Designing a nanobody against an AsnC family transcriptional regulator from Acidianus

The site on this Acidianus regulator, a member of the AsnC family, posed a problem of mixed chemistry. Its strands displayed aliphatic and aromatic side chains next to polar and acidic ones, with loops along the border. A binder had to shield the nonpolar groups from water without leaving buried polar groups short of partners. All structures and binding effects described here were predicted by computation, and none was measured.

The target sequence was: MNLNESSGKPVSAIVLVNTDAGGEEEVYNRLREMKEVSQVFIVYGVYDVVAVVEASDMETLRNFISSSIRKIPKVRSTLTMIIMESKLQEKA

The starting nanobody sequence was: QVQLQESGGGLVQAGGSLRLSCAASGSNFIIILMGWYRQAPGKQREFVAISILEILFYAGSVKGRFTISRDNAKNTVYLQMNSLEPEDTAVYYCNVLVGLKNYWGQGTQVTVSA

The predicted pose of the binder on its target:
Amino acid sequence: MNLNESSGKPVSAIVLVNTDAGGEEEVYNRLREMKEVSQVFIVYGVYDVVAVVEASDMETLRNFISSSIRKIPKVRSTLTMIIMESKLQEKA
Amino acid sequence: QVQLQESGGGLVQAGGSLRLSCAASGSNFIIILMGWYRQAPGKQREFVAISILEILFYAGSVKGRFTISRDNAKNTVYLQMNSLEPEDTAVYYCNVLVGLKNYWGQGTQVTVSA
């Protein structure tokens, strides 16, 4: 049995962030400096900041969210949506 | 490989409306994120609106005036822009996320005159 391939497939997530009042810009600026964050938005609505996060594998992604994002000052809560590759159904 | 084609830009008077479209072509796929950005002369590109699946997010500056929508059967995203102001003048760019890759359109000019 040959398992020479890394199990670390690149993964992405959408992380929805609520901040303390007035903390949106600070959280946004901290996120945009992180290499794992490819896009970040200050948004209007139920959430305050939305980040697109990319990592080398699922374990790295999970650790980044828990250790880096959730520890940013003024982050109140997060909701993470993992982007899973879906099957494409073609009409044949 | 995904190709994006924006359309619908142009010149409009303040208070007017425009509808931008962005059609994604290529192989059949599910587009997770579709969105719009804009860049005014001398300014950085800024987020306008995104659709992540069925969840919609807007920049505060366009709240209540712009509406993003998508037609998954046509792989097309729309931006309905109402109550346009001169400050909305910019090149508007379409962005989509397919799998793990981001794609960008070439942009369409929107000019709002007083």
């Amino acid at each position: 049995m040959n398992l020479n391939e890394s199990s670390g497939k690149p993964v992405s997530a959408i992380v929805l962030v609520n901040t303390d009042a007035g903390g949106e810009e600070e959280v946004y600026n901290r996120l945009r400096e992180m290499k794992e964050v490819s896009q970040v938005f200050i948004v209007y609505g139920v959430y305050d900041v939305v980040a697109v996060v990319e990592a080398s594998d699922m374990e790295t992604l999970r650790n980044f969210i828990s250790s880096s994002i959730r520890k940013i000052p003024k982050v109140r809560s997060t909701l993470t949506m993992i982007i899973m590759e879906s099957k494409l159904q073609e009409k044949a | 490989q995904v190709q994006l084609q924006e359309s619908g830009g142009g010149l409009v008077q303040a208070g007017g409306s425009l509808r931008l479209s962005c059609a994604a072509s290529g192989s059949n796929f599910i587009i997770i994120l579709m969105g719009w950005y804009r860049q005014a002369p001398g300014k950085q590109r800024e987020f306008v609106a995104i659709s992540i699946l069925e969840i919609l997010f807007y920049a505060g500056s366009v709240k209540g005036r712009f509406t993003i929508s998508r037609d998954n059967a046509k792989n097309t995203v729309y931006l309905q822009m109402n109550s346009l102001e001169p400050e909305d003048t910019a090149v508007y760019y379409c962005n989509v996320l397919v799998g793990l890759k981001n794609y960008w359109g070439q942009g369409t000019q929107v000019t709002v005159s007083a």

Residues were numbered sequentially along each chain, without an antibody numbering scheme. At the start, binder Y37, F47 and I50 gathered around target F41, while CDR2 covered the neighboring hydrophobic residues. CDR1 reached target L88, and CDR3 lay against target P10, V11, S12 and Q39. Each step mutated the baseline, the best design up to that point, and was compared with it.

Under Y58D, the first step, the interface was predicted to become weaker. Binder Y58 had formed a backbone-to-backbone hydrogen bond with target Y44, and the variant could not be placed reliably on the target. Aspartate can make the same backbone bond, so that contact did not explain the result. The tyrosine ring may have supported the local structure.

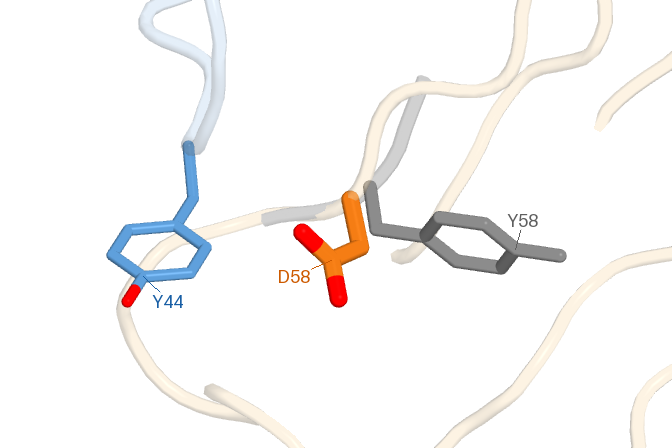
Y58D near target Y44, with the old side chain in gray, the new one in orange and the target's residues in blue. These views use one predicted model apiece and draw its polar contacts as dashes; the text goes by what most predictions agree on, which may be fewer bonds.

L33M/I52V weakened predicted binding. Binder L33 had grazed target V52, and binder I52 had rested against target I14, but the variant had no dependable binding geometry. A more flexible chain at 33 or a shorter one at 52 could have spoiled the nonpolar fit, and the two effects could not be separated.

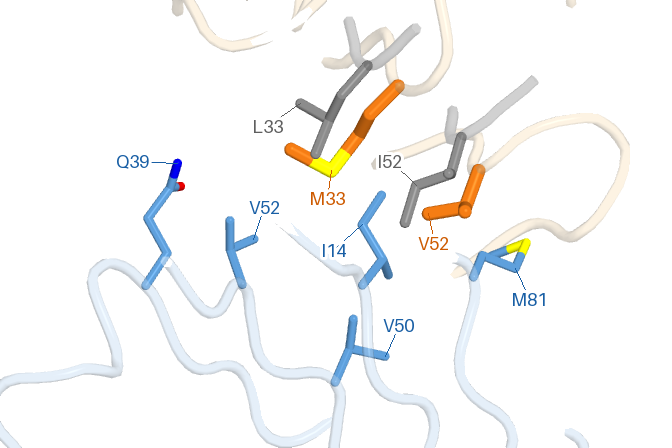
L33M/I52V with target I14, Q39, V50, V52 and M81.

Modeling suggested that, upon L53G, the binder roughly retained its affinity. Binder L53 had only brushed target M81, and glycine made no lasting contact, so the leucine probably contributed little. The baseline was kept.

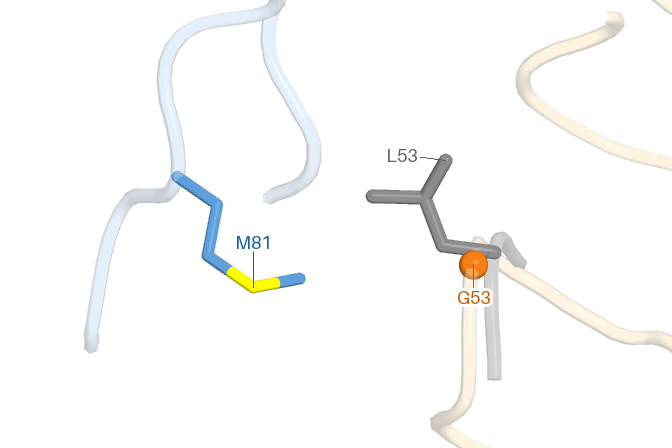
L53G beside target M81.

The modeling indicated that F57V/L100M loosened binding relative to the baseline. Binder F57 had covered target L16, V43 and V50, while binder L100 had lain along target P10, V11 and S12. No trustworthy complex emerged for the variant. Valine offers much less surface than phenylalanine, although methionine might also have played a part.

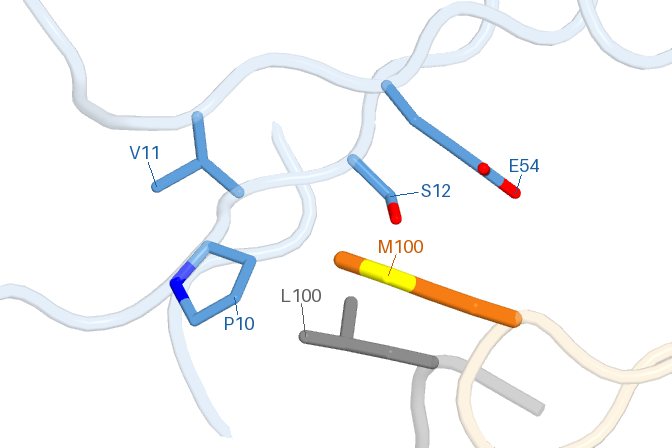
L100M with target P10, V11, S12 and E54.

After N28L/F57M, binding was tentatively predicted to be reduced. Binder N28 had made only a glancing contact with target L88, whereas F57 had occupied the hydrophobic patch, and the variant's orientation was uncertain. Flexible methionine may have been a poor substitute for a rigid ring, though the change at 28 could not be excluded as a cause.

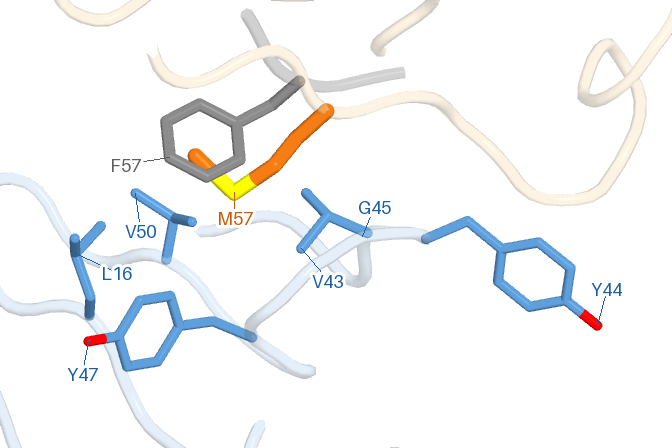
F57M among target L16, V43, Y44, Y47 and V50.

In the I50G variant, the computed association was weaker than in the baseline. Binder I50 had pressed against target F41, and without its side chain the model found no convincing arrangement. Glycine probably left a gap beside the target's ring and may also have made the binder's strand more flexible.

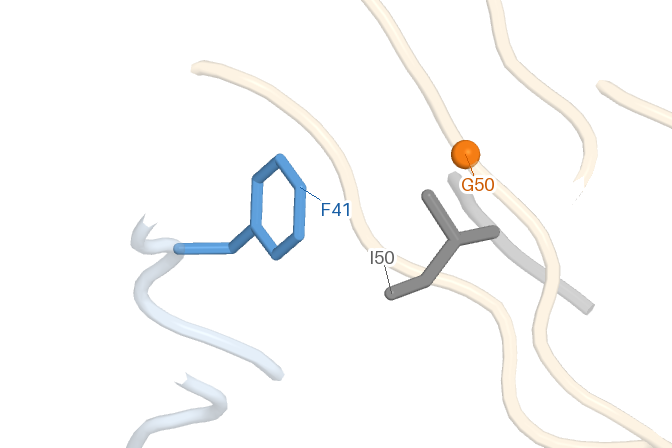
I50G next to target F41.

Under F57I, the modeled interface became weaker, and the binder's position could no longer be assigned with confidence. This step isolated binder position 57. Since isoleucine is also strongly hydrophobic, target L16, V43 and V50 apparently needed the size or flat shape of phenylalanine as well.

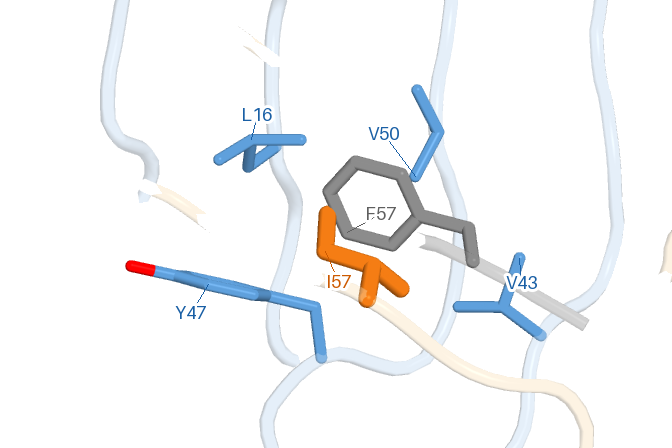
F57I facing target L16, V43, Y47 and V50.

I30G had essentially no effect on predicted binding. Binder I30 had leaned on target L88, and glycine made no persistent contact in its place. This peripheral packing seemed dispensable, but removing it brought no gain, and the baseline stood.

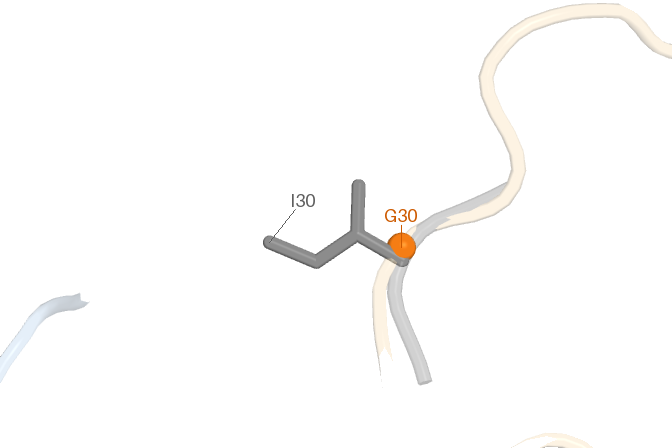
I30G, with the old binder overlaid on the new pose and no target residue near enough to draw.

Modeling suggested that, upon I50P/N102D, the binder lost affinity. The baseline had set binder I50 against target F41 and hydrogen-bonded binder N102 to target Q39, while the variant had no well-defined complex. Proline could have distorted the strand, and aspartate introduced a charge in the vicinity of acidic target E54. Either might have been responsible.

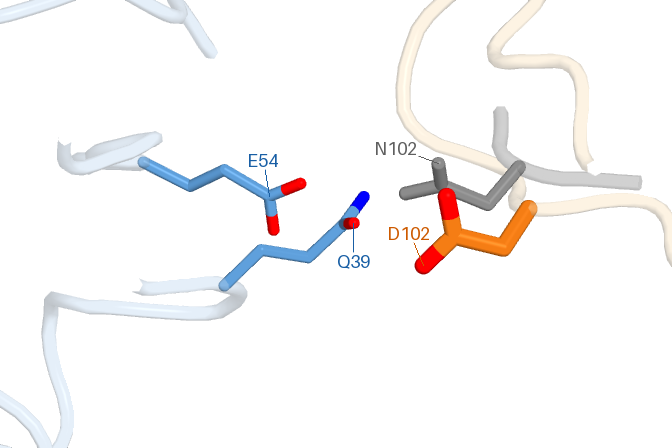
N102D near target Q39 and E54, with the variant overlaid on the earlier design's pose.

The computation indicated that I55A/F57Y loosened binding, and it gave no credible placement for the variant. Alanine shortened binder I55, which had contacted target M81, while tyrosine added a hydroxyl to the ring that had covered target L16, V43 and V50. Lost packing and a poorly accommodated polar group were both plausible causes.

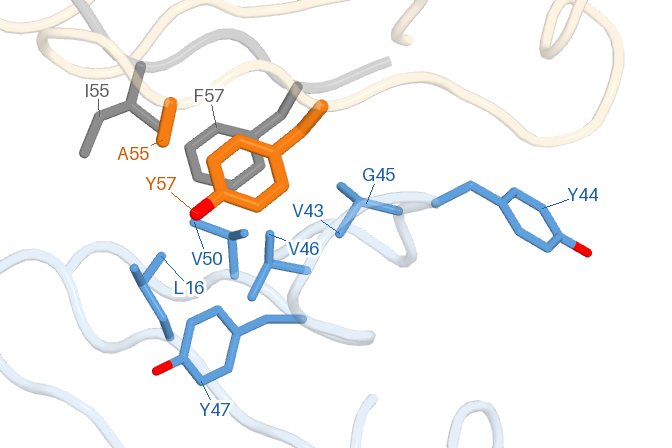
I55A/F57Y with nearby target residues including L16, V43, Y44, Y47 and V50.

After L100G, predicted binding appeared about unchanged. The packing of binder L100 on target P10, V11 and S12 gave way to a faint contact with target E54, and binder K63 lost its hydrogen bond to target Y44. Neither lost interaction seemed essential. The mutation was not carried forward.

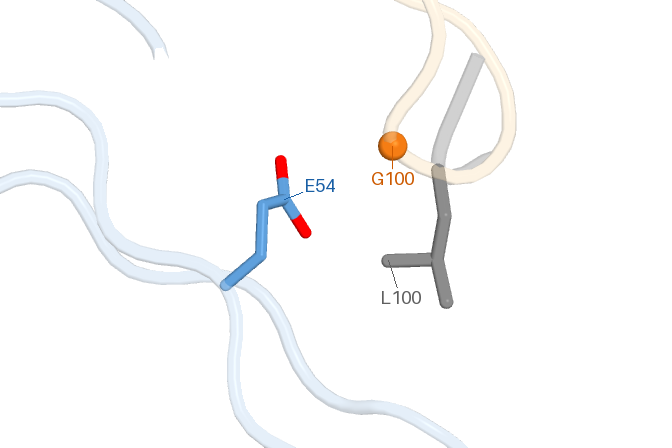
L100G near target E54, with the old binder overlaid on the new pose.

In the F57V/N95R variant, the predicted association was weaker than in the baseline, and the binding mode was unresolved. Binder N95 had only skimmed target Q39, and a long, charged arginine may have fitted badly there. However, valine again removed the ring at binder position 57, which could have sufficed given the result with isoleucine.

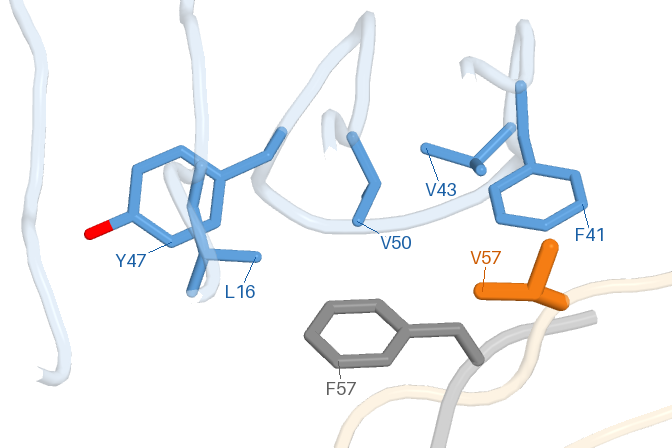
F57V with target L16, F41, V43, Y47 and V50.

Under G99R, the interface was predicted to become stronger, and the variant became the baseline. Binder G99 had made no stable contact, whereas arginine lightly touched target E85. A positive charge near this glutamate may have helped, as may a stiffer CDR3 backbone, but so slight a contact did not establish the cause.

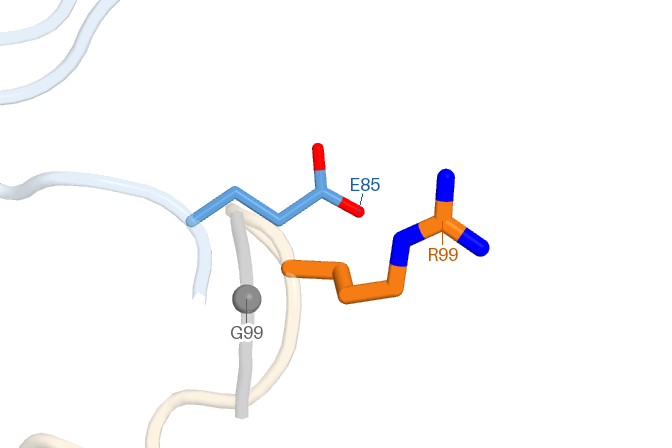
G99R beside target E85.

L33Q sharply weakened predicted binding. In the new baseline, binder L33 lay against target F41, and with glutamine no reliable complex was obtained. The amide probably lost water among hydrophobic neighbors without finding adequate hydrogen-bond partners in return.

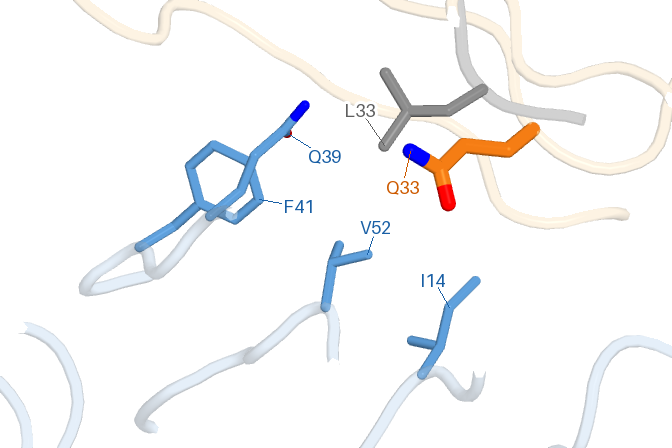
L33Q among target I14, Q39, F41 and V52.

Modeling suggested that, upon L97Y, the binder gained affinity, and the mutation joined G99R in the baseline. Binder L97 had scarcely reached target Q39 and V52. Tyrosine fitted against target S12, V52, E54 and I83 and hydrogen-bonded to E54, so its ring and hydroxyl seemed well matched to this partly polar surface. CDR1 also engaged further. Binder N28 and I30 formed backbone-to-backbone hydrogen bonds with target L88 and S86, respectively, and binder F29 settled against target S86.

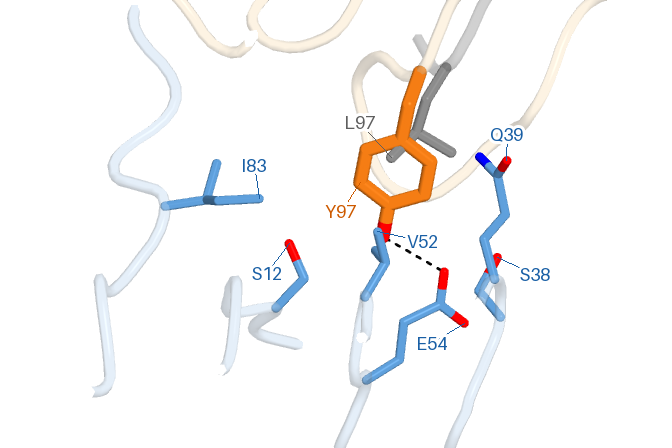
L97Y with target S12, S38, Q39, V52, E54 and I83.

The modeled complex suggested that I30G/N95Y tightened binding, and both mutations were carried forward. Binder G30 kept the backbone bond to target S86, which needs no side chain. Binder Y95 rested against target Q39, replacing the hydrogen bond that N95 made in the baseline. Binder N102 also lost its bond to target Q39, while binder I32 gained contact with target E85. I30G had been neutral alone, which hinted at the tyrosine, but CDR1 had since changed its contacts and the credit remained uncertain.

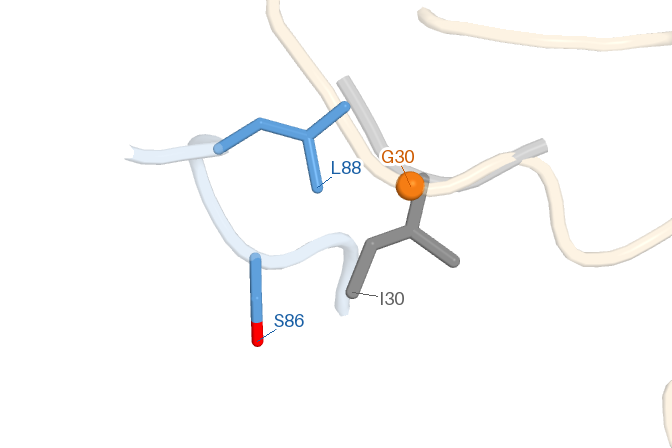
I30G with target S86 and L88.

After I50V/L53P, binding was tentatively predicted to be reduced. Binder V50 still met target F41, and position 53 had no sustained contact before or after. Binder I32 even gained contact with target I83, as did binder L33 with target I14 and F41. The contacts therefore did not explain the decline, which might have reflected the smaller valine or strain from proline in CDR2.

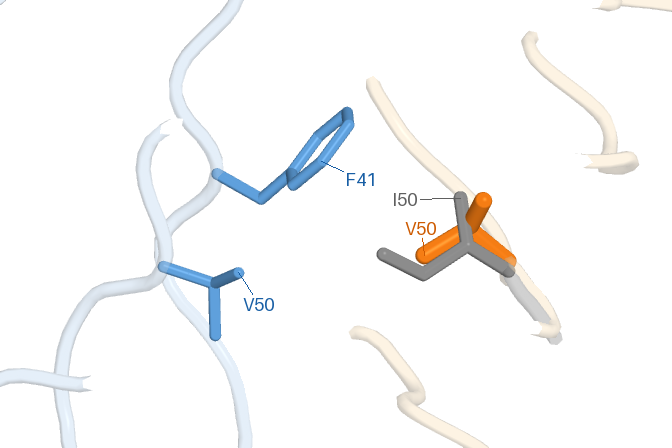
I50V near target F41 and V50.

In the N28T/L53P variant, the computed association was far weaker than in the baseline. Binder T28 lacked the backbone bond that N28 had made with target L88. Binder G30 lost its bond to target S86, and binder F29 withdrew from target E85 and K87, while position 53 still made no regular contact. Branched threonine may have disfavored the CDR1 conformation needed for this pairing, although proline could also have contributed.

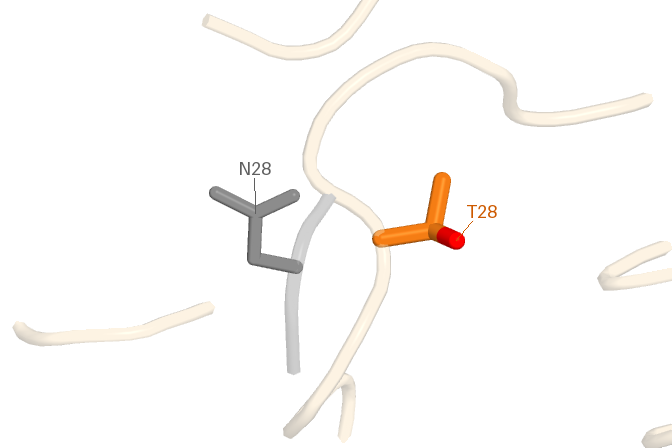
N28T, with the old binder overlaid on the new pose and no target residue close enough to show.

The best design overall carried I30G/N95Y/L97Y/G99R. It was predicted to bind far better than the starting nanobody, and its interface was modeled with confidence.

Its sequence was: QVQLQESGGGLVQAGGSLRLSCAASGSNFGIILMGWYRQAPGKQREFVAISILEILFYAGSVKGRFTISRDNAKNTVYLQMNSLEPEDTAVYYCYVYVRLKNYWGQGTQVTVSA

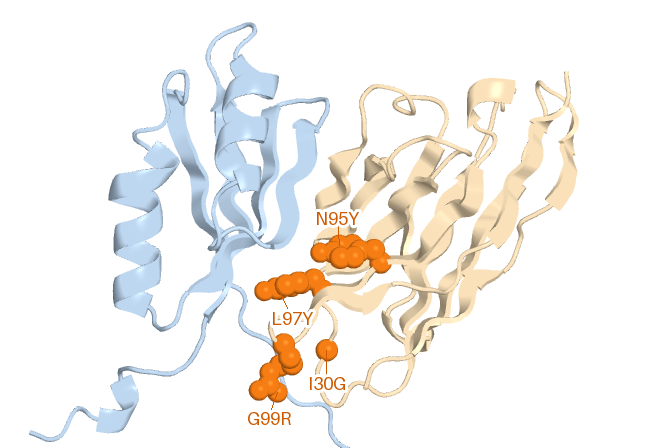
The whole final complex, with the target in pale blue, the binder in pale orange and the side chains that differ from the start as orange spheres.

Taken together, the predictions favored a hydrophobic center, with binder F57 over target L16, V43 and V50, and aliphatic side chains at binder positions 33 and 50 near target F41. Binder Y37 and F47 also surrounded F41 but were never varied, and binder I52 and I55, which covered target I14 and M81, were changed only alongside other residues. At the more polar margin, the predictions favored a tyrosine at binder position 97 that could both pack and hydrogen-bond to target E54, and an arginine at 99 beside target E85. The best design also placed binder Y95 against target Q39 and paired the CDR1 backbone, at N28 and G30, with target L88 and S86.

Binder positions 30, 53 and 100 tolerated glycine where it was tested. The predictions disfavored glutamine at 33, glycine at 50 and aspartate at 58, along with every variant that replaced F57, introduced proline into CDR2 or broke the CDR1 backbone pairing.